Mutating a nanobody against a Roadblock/LAMTOR2 domain protein

The target is a Roadblock/LAMTOR2 domain-containing protein from Thermofilum pendens.

Target sequence: MSKPLVEIEELTTESVTKLLLSLGAERVAVFSEDWKLLFAHPTEEEGDSLKSIGASLSIFLDESSPWLFLRREERTVVLVKVEGAFIVVEGDIKPSDADLVVLLGRLLVE

Starting nanobody, numbered sequentially along its chain: QVQLQESGGGLVQAGGSLRLSCAASGSISSIELSGWYRQAPGKQREFVAISDDDWIKYAGSVKGRFTISRDNAKNTVYLQMNSLEPEDTAVYYCNVLIDDNAYWGQGTQVTVSA

A model of the two together, with the target as the first chain:
């Protein structure tokens, strides 16, 4: 039996959230399709505060490209739709990092 | 409250061009996000274009032929449609995000004849 030479860091909600924070995220939320809060960072109250903007942005989504960004002043809101959930991420996220934030956001929902 | 009015639709021959306008009126601050969608009879509503101040995204079927733009002084969003094809026939809707609220226009018909 061979022993693995390389260990891969497990992608957990906690580790994915930390990666999002490293990219400038400050608030992270996952909502059901009915906009019920499923996950929040740093608190349930702060995560739930993303519901209004997330729901408004979701109207602009498309099945072929189920994500979008909104830049307001020096803050970015990233919305990602996956099967059964919406992910909303907000913070001082560089536009050049938005694609990675979308990828990491998807990983919050297994 | 905000009202949107689309205009500029009509009948055009294949290969032709149209420019759609979507004027926002009422007590409005600034448009943060604007988009265009379309719906042909018997089909699902389809994304066409969306933009904010920093970026633009187009549906693959219209990329290179359609251009979204806006005039913030007039609170008007535009969709320039070139090289029109019969498959572009649809009711076109604009939408905008203002102060965390999304608003839809009532739609304008575009018909492209072969």
């Amino acid at each position: 039996m061979s022993k693995p030479l390389v260990e891969i860091e497990e992608l957990t909600t906690e580790s994915v959230t930390k990666l999002l924070l490293s990219l400038g995220a400050e608030r992270v939320a996952v909502f059901s399709e009915d906009w019920k809060l499923l996950f929040a960072h740093p608190t349930e109250e702060e995560g739930d505060s993303l519901k209004s903007i997330g729901a408004s942005l979701s109207i602009f989504l498309d099945e072929s490209s189920p994500w979008l960004f909104l830049r307001r002043e020096e803050r970015t809101v990233v919305l990602v739709k996956v099967e059964g959930a919406f992910i909303v991420v907000e913070g001082d996220i560089k536009p050049s990092d938005a694609d990675l934030v979308v990828l990491l956001g998807r990983l919050l929902v297994e | 409250q905000v009202q949107l009015q689309e205009s500029g639709g009509g009948l055009v021959q294949a290969g032709g061009s149209l420019r759609l306008s979507c004027a926002a009126s009422g007590s409005i601050s600034s448009i943060e996000l604007s988009g265009w969608y379309r719906q042909a009879p018997g089909k699902q509503r389809e994304f066409v274009a969306i933009s904010d101040d920093d970026w633009i995204k187009y549906a693959g079927s219209v990329k290179g032929r359609f251009t979204i733009s806006r005039d913030n002084a007039k609170n008007t969003v535009y969709l320039q449609m070139n090289s029109l094809e019969p498959e572009d026939t649809a009711v076109y809707y604009c939408n905008v995000l203002i102060d965390d609220n999304a608003y839809w226009g009532q739609g304008t018909q575009v018909t492209v004849s072969a």

All structures and binding effects here are computed predictions, not measurements.

Q: The starting design, our first reference, has no reliable pose, so its contacts are unknown. Does Asp54Glu, which lengthens an acidic side chain in its CDR2, improve binding?

A: No, the prediction is roughly neutral, and the pose stays uncertain.

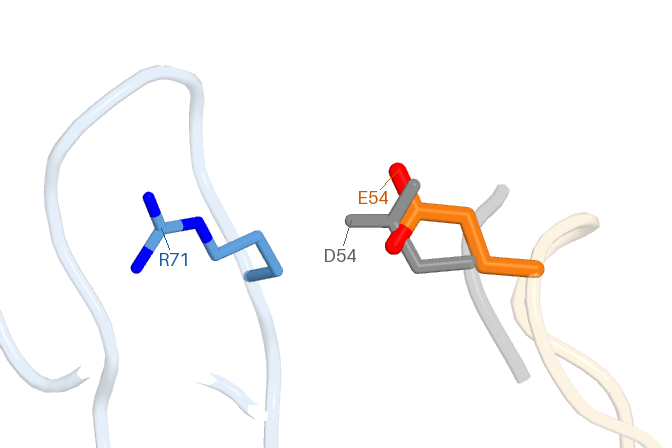
Asp54Glu near target Arg71, with the old side chain gray, the new one orange and target residues blue. The close-ups each come from a single predicted structure, whose polar contacts are dashed; the text follows the consensus of the predictions, so the two can differ.

Q: Is binding lost with Trp55Leu, which removes an aromatic ring system from CDR2?

A: Yes, predicted binding declines. There is no dependable pose to show why.

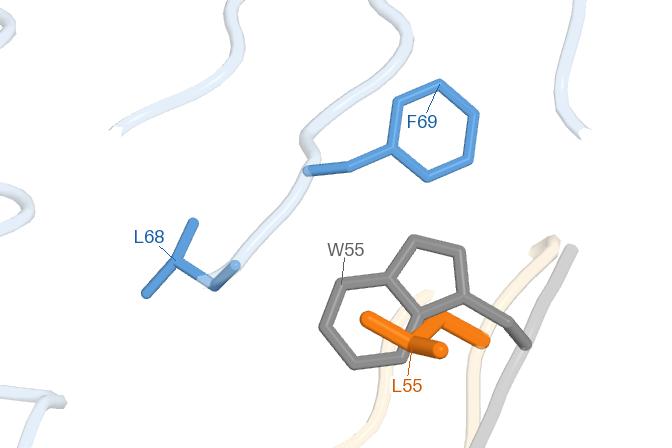
Trp55Leu near target Leu68 and Phe69.

Q: What happens when CDR2 carries two smaller polar residues, through Trp55Asn and Lys57Thr?

A: Binding probably deteriorates. The pose remains unresolved, and neither mutation can be blamed alone.

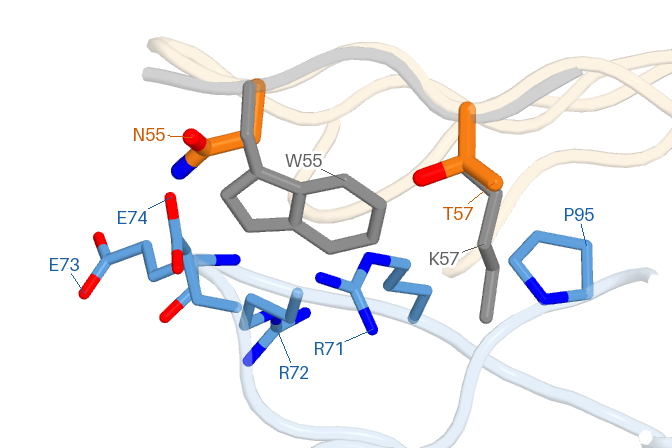
Trp55Asn and Lys57Thr, overlaid in the variant's pose near target Arg71 to Glu74 and Pro95.

Q: Does Asp100Phe, trading a CDR3 charge for an aromatic ring, improve binding?

A: No, it makes predicted binding worse, with no trustworthy contacts to interpret.

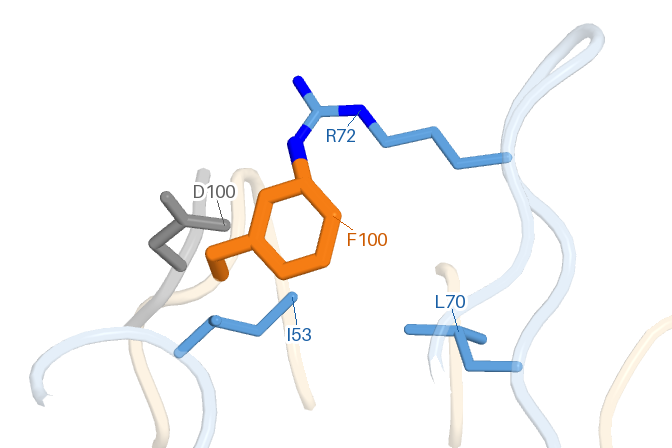
Asp100Phe near target Ile53, Leu70 and Arg72.

Q: Is binding lost with Asp52Gln in CDR2 plus Leu97Ser in CDR3?

A: Yes, computed binding declines. A charge and a hydrophobic side chain disappear together, and their effects cannot be separated.

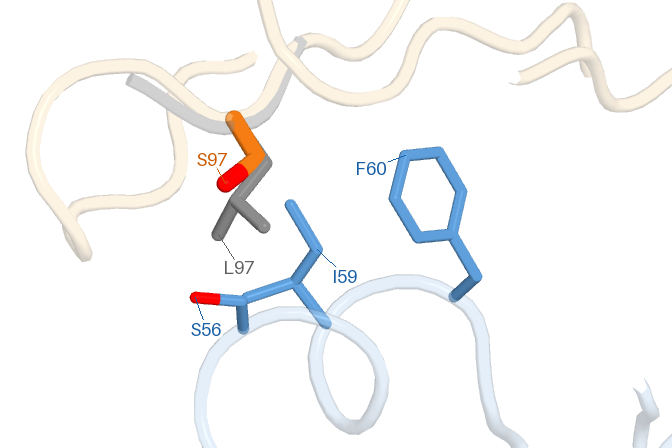
Leu97Ser, overlaid in the variant's pose near target Ser56, Ile59 and Phe60.

Q: What happens when Lys57Ser shortens and neutralizes a CDR2 side chain?

A: Binding probably deteriorates, and the binder still cannot be placed reliably.

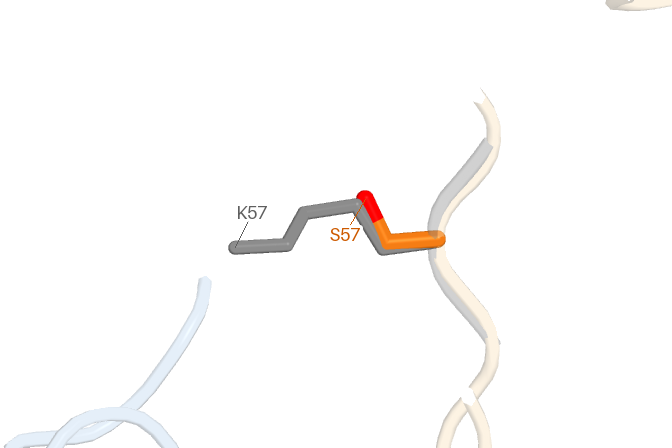
Lys57Ser, overlaid in the variant's pose, with no target residue close enough to draw.

Q: Does adding bulk to CDR3 with Val96Trp and Asp100Trp improve binding?

A: No, the pair makes modelled binding worse. Without a settled pose, the cause is unclear.

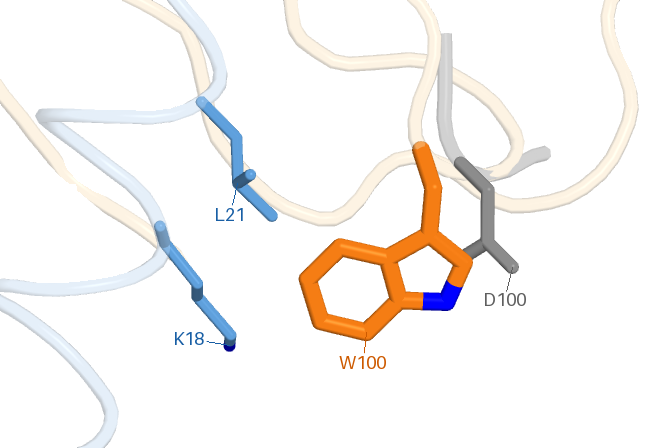
Asp100Trp, overlaid in the variant's pose near target Lys18 and Leu21.

Q: Is binding lost with Lys57Arg, which keeps this CDR2 position positively charged?

A: No, predicted binding improves, and this variant becomes the reference. A credible pose appears, with Arg57 hydrogen bonding to the backbone of target Trp67. Arginine's reach and multiple hydrogen bond donors may help position CDR2 on this strand.

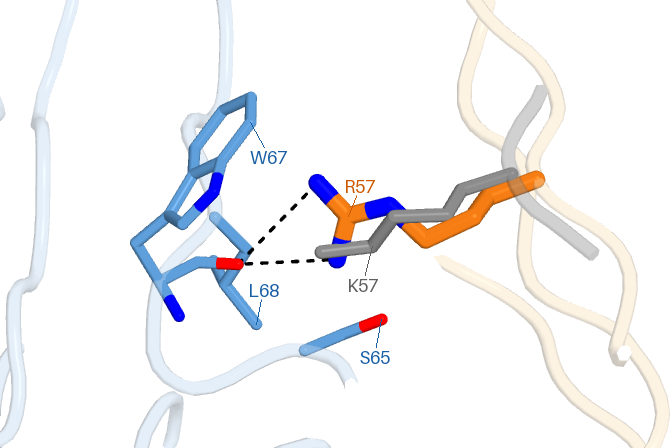
Lys57Arg near target Ser65, Trp67 and Leu68.

Q: Leu97 in CDR3 rests against Phe60 on a target helix. What happens with Leu97Ile?

A: Binding probably deteriorates sharply, and the pose becomes uncertain. Isoleucine is just as large but branches nearer the backbone, which suggests that shape matters here as well as hydrophobicity.

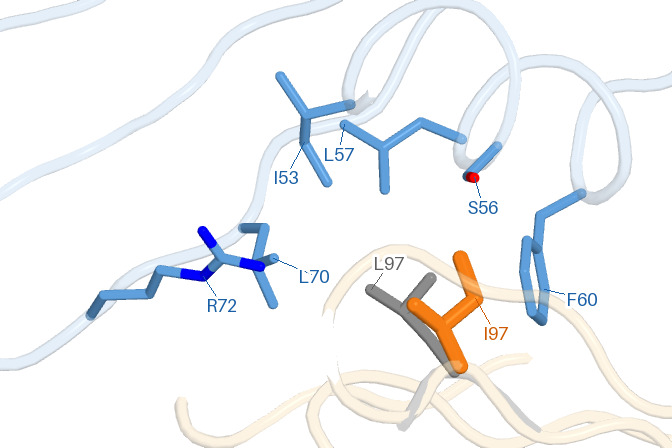
Leu97Ile, overlaid on the reference pose near target Ser56, Leu57, Phe60 and Leu70.

Q: Asp52 in CDR2 only grazes target Phe69, Leu70 and Arg71. Does Asp52Tyr improve binding?

A: No, it makes predicted binding far worse, leaving no reliable pose. There may be too little room for a ring beside this strand.

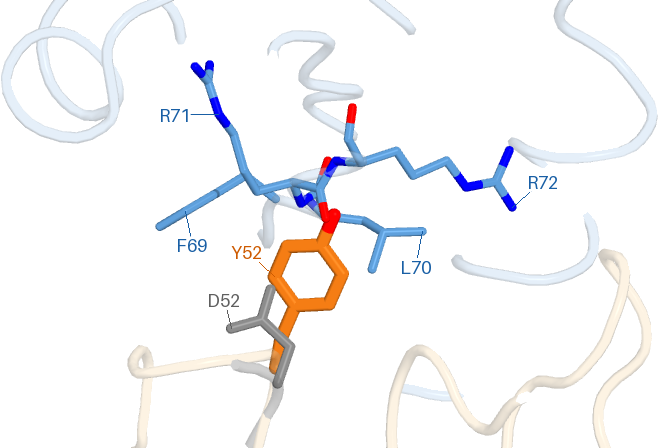
Asp52Tyr, overlaid on the reference pose near target Phe69 to Arg72.

Q: Asp54 in CDR2 lies against target Arg71, and Asn95 in CDR3 against target Phe60. Is binding lost with Asp54Met plus Asn95Ile?

A: No, a gain is predicted, and both mutations enter the reference. Met54 touches target Arg71 and Pro95, while Ile95 covers target Ile59 and Phe60. Binder Tyr37 trades its packing against target Phe60 for hydrogen bonds to the backbone of target Ile59 and Leu61, and binder Ala102 leaves target Ile59 and Phe60. A better hydrophobic match may explain the gain, though this variant isolates neither mutation.

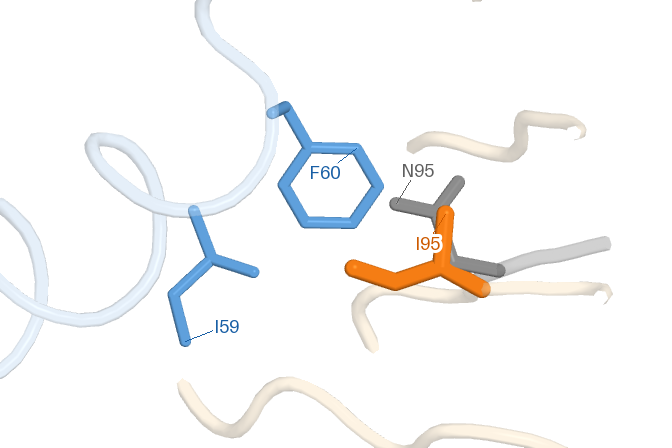
Asn95Ile near target Ile59 and Phe60.

Q: Leu33 in CDR1 also contacts target Phe60. What happens with Leu33Asn?

A: Binding probably deteriorates greatly, and the binder can no longer be placed with confidence. A polar amide is likely a poor partner for the nonpolar ring.

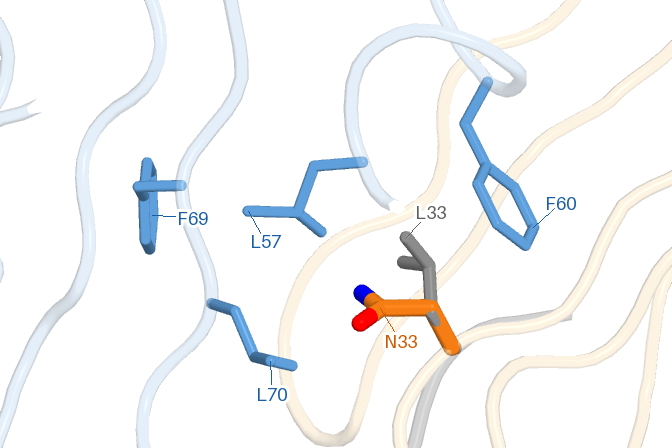
Leu33Asn, overlaid on the reference pose near target Leu57, Phe60, Phe69 and Leu70.

Q: Ile50 in CDR2 sits against target Phe60 too. Does Ile50Ala improve binding?

A: Yes, by a large predicted margin, and the variant becomes the reference. Ala50 still touches that ring. Binder Leu33 now reaches target Leu70, binder Phe47 meets target Leu61, and binder Arg57 hydrogen bonds to the backbone of target Ser65, although binder Tyr37 loses a bond to the backbone of target Phe60. Trimming the side chain plausibly lets the surrounding surfaces settle closer.

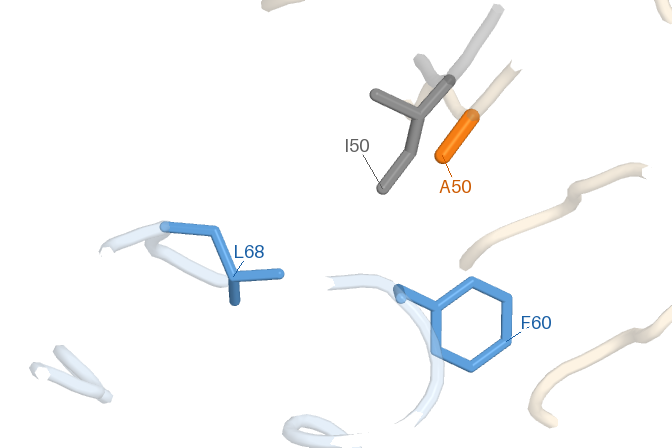
Ile50Ala near target Phe60 and Leu68.

Q: Binder Asp52 now just brushes target Phe69 and Leu70. Is binding lost with Asp52Ser?

A: No, computed binding improves, and the mutation joins the reference. Ser52 makes no lasting target contact, but binder Glu32 gains one with target Leu70. Given the earlier result with tyrosine, a small, uncharged residue may simply be easier to accommodate beside this strand.

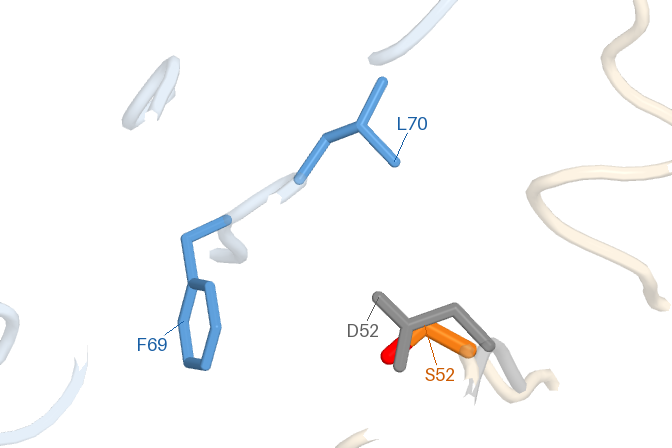
Asp52Ser near target Phe69 and Leu70.

Q: Binder Met54 lies against target Phe69, Arg71 and Pro95. What happens when Met54Asp restores the original residue?

A: Binding probably stays level, so the reference keeps methionine. Asp54 touches target Phe69 and forms a salt bridge with target Arg71, perhaps offsetting the lost packing. This hints that Asn95Ile drove the earlier paired gain, although the surroundings have since changed.

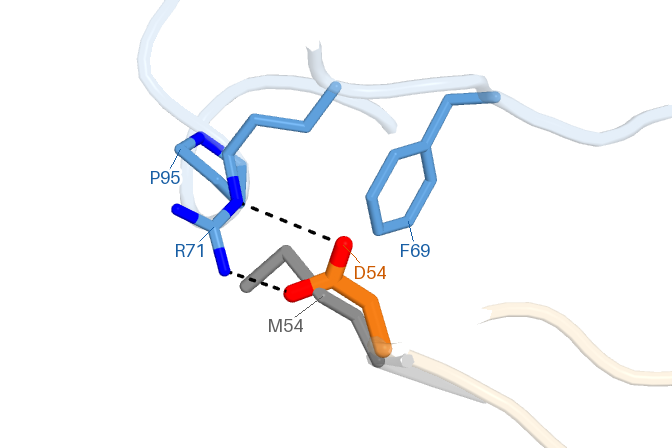
Met54Asp near target Phe69, Arg71 and Pro95.

Q: Binder Arg57 hydrogen bonds to the backbone of target Ser65 and Trp67 and leans on target Leu68. Does Arg57Thr improve binding?

A: No, it is predicted to be roughly neutral, and arginine stays. Thr57 touches target Asp62 instead, and binder Ala50 regains a lapsed contact with target Phe60. Arginine's bonds seem dispensable once the rest of the interface fits better.

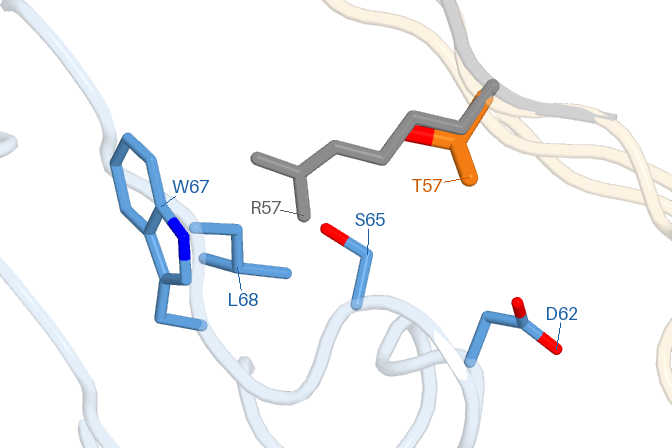
Arg57Thr near target Asp62, Ser65, Trp67 and Leu68.

Q: Gly35 in CDR1 makes only faint contact with target Phe60. Is binding lost with Gly35Phe?

A: Yes, modelled binding declines steeply. The binder adopts a different pose, with Phe35 against target Leu100, Leu104 and Leu107. The ring probably cannot fit within the previous interface.

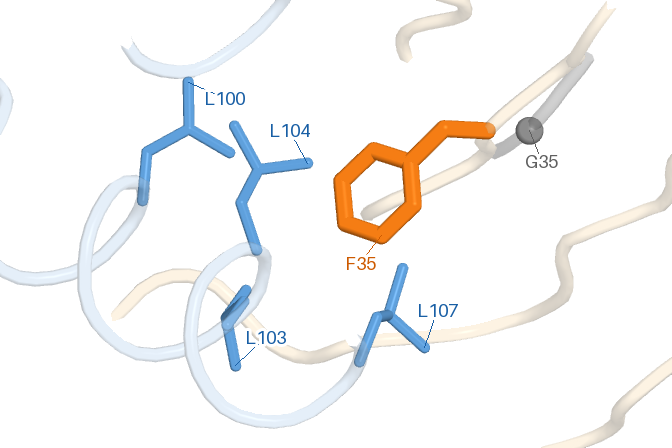
Gly35Phe, overlaid in the variant's pose near target Leu100, Leu103, Leu104 and Leu107.

Q: Asp99 in CDR3 has no consistent target contact. What happens when Asp99Lys reverses its charge?

A: Binding probably stays level, and the reference is unchanged. Lys99 makes a backbone hydrogen bond to target Arg72, while binder Glu32 loses contact with target Leu70. The two changes may cancel.

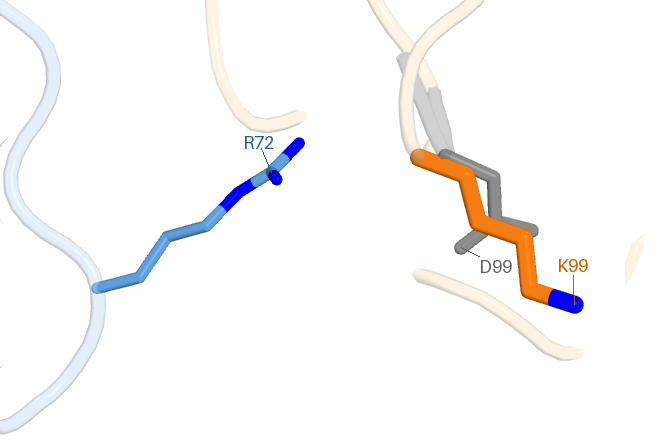
Asp99Lys near target Arg72.

The best design overall carries Ile50Ala, Asp52Ser, Asp54Met, Lys57Arg and Asn95Ile. It has a confidently modelled interface and is predicted to bind far better than the start.

Final sequence: QVQLQESGGGLVQAGGSLRLSCAASGSISSIELSGWYRQAPGKQREFVAASSDMWIRYAGSVKGRFTISRDNAKNTVYLQMNSLEPEDTAVYYCIVLIDDNAYWGQGTQVTVSA

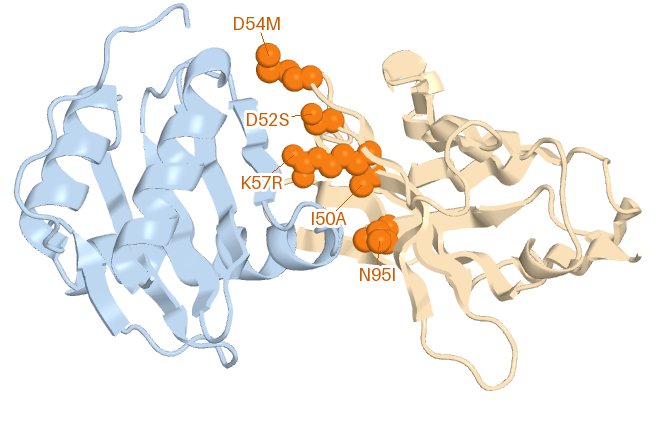
The whole final complex, with the target pale blue, the binder pale orange and side chains that differ from the start as orange spheres.

Against this target, the predictions favor a closely fitted hydrophobic surface around helix residues Ile59 and Phe60. The binder supplies it through Leu33, Ile95, Leu97 and framework Trp104, while Tyr37 hydrogen bonds to the helix backbone and Phe47 covers the following loop. Small residues at binder positions 35, 50 and 52 appear to leave room for this fit.

Along the target strand, the predictions favor keeping binder Trp55, which lies against target Leu68 and Phe69 and hydrogen bonds to the latter's backbone. The binder's acidic Glu32 and Asp100 both form salt bridges with target Arg72, though Glu32 is never varied. Other binder positions look more forgiving: in the refined interface, methionine or aspartate serves at 54, arginine or threonine at 57, and aspartate or lysine at 99.

The binder changes to avoid, by these predictions, are aromatic bulk at 35, 52 or 100, a polar amide at 33, leucine in place of Trp55, and even the seemingly mild swap of Leu97 for isoleucine.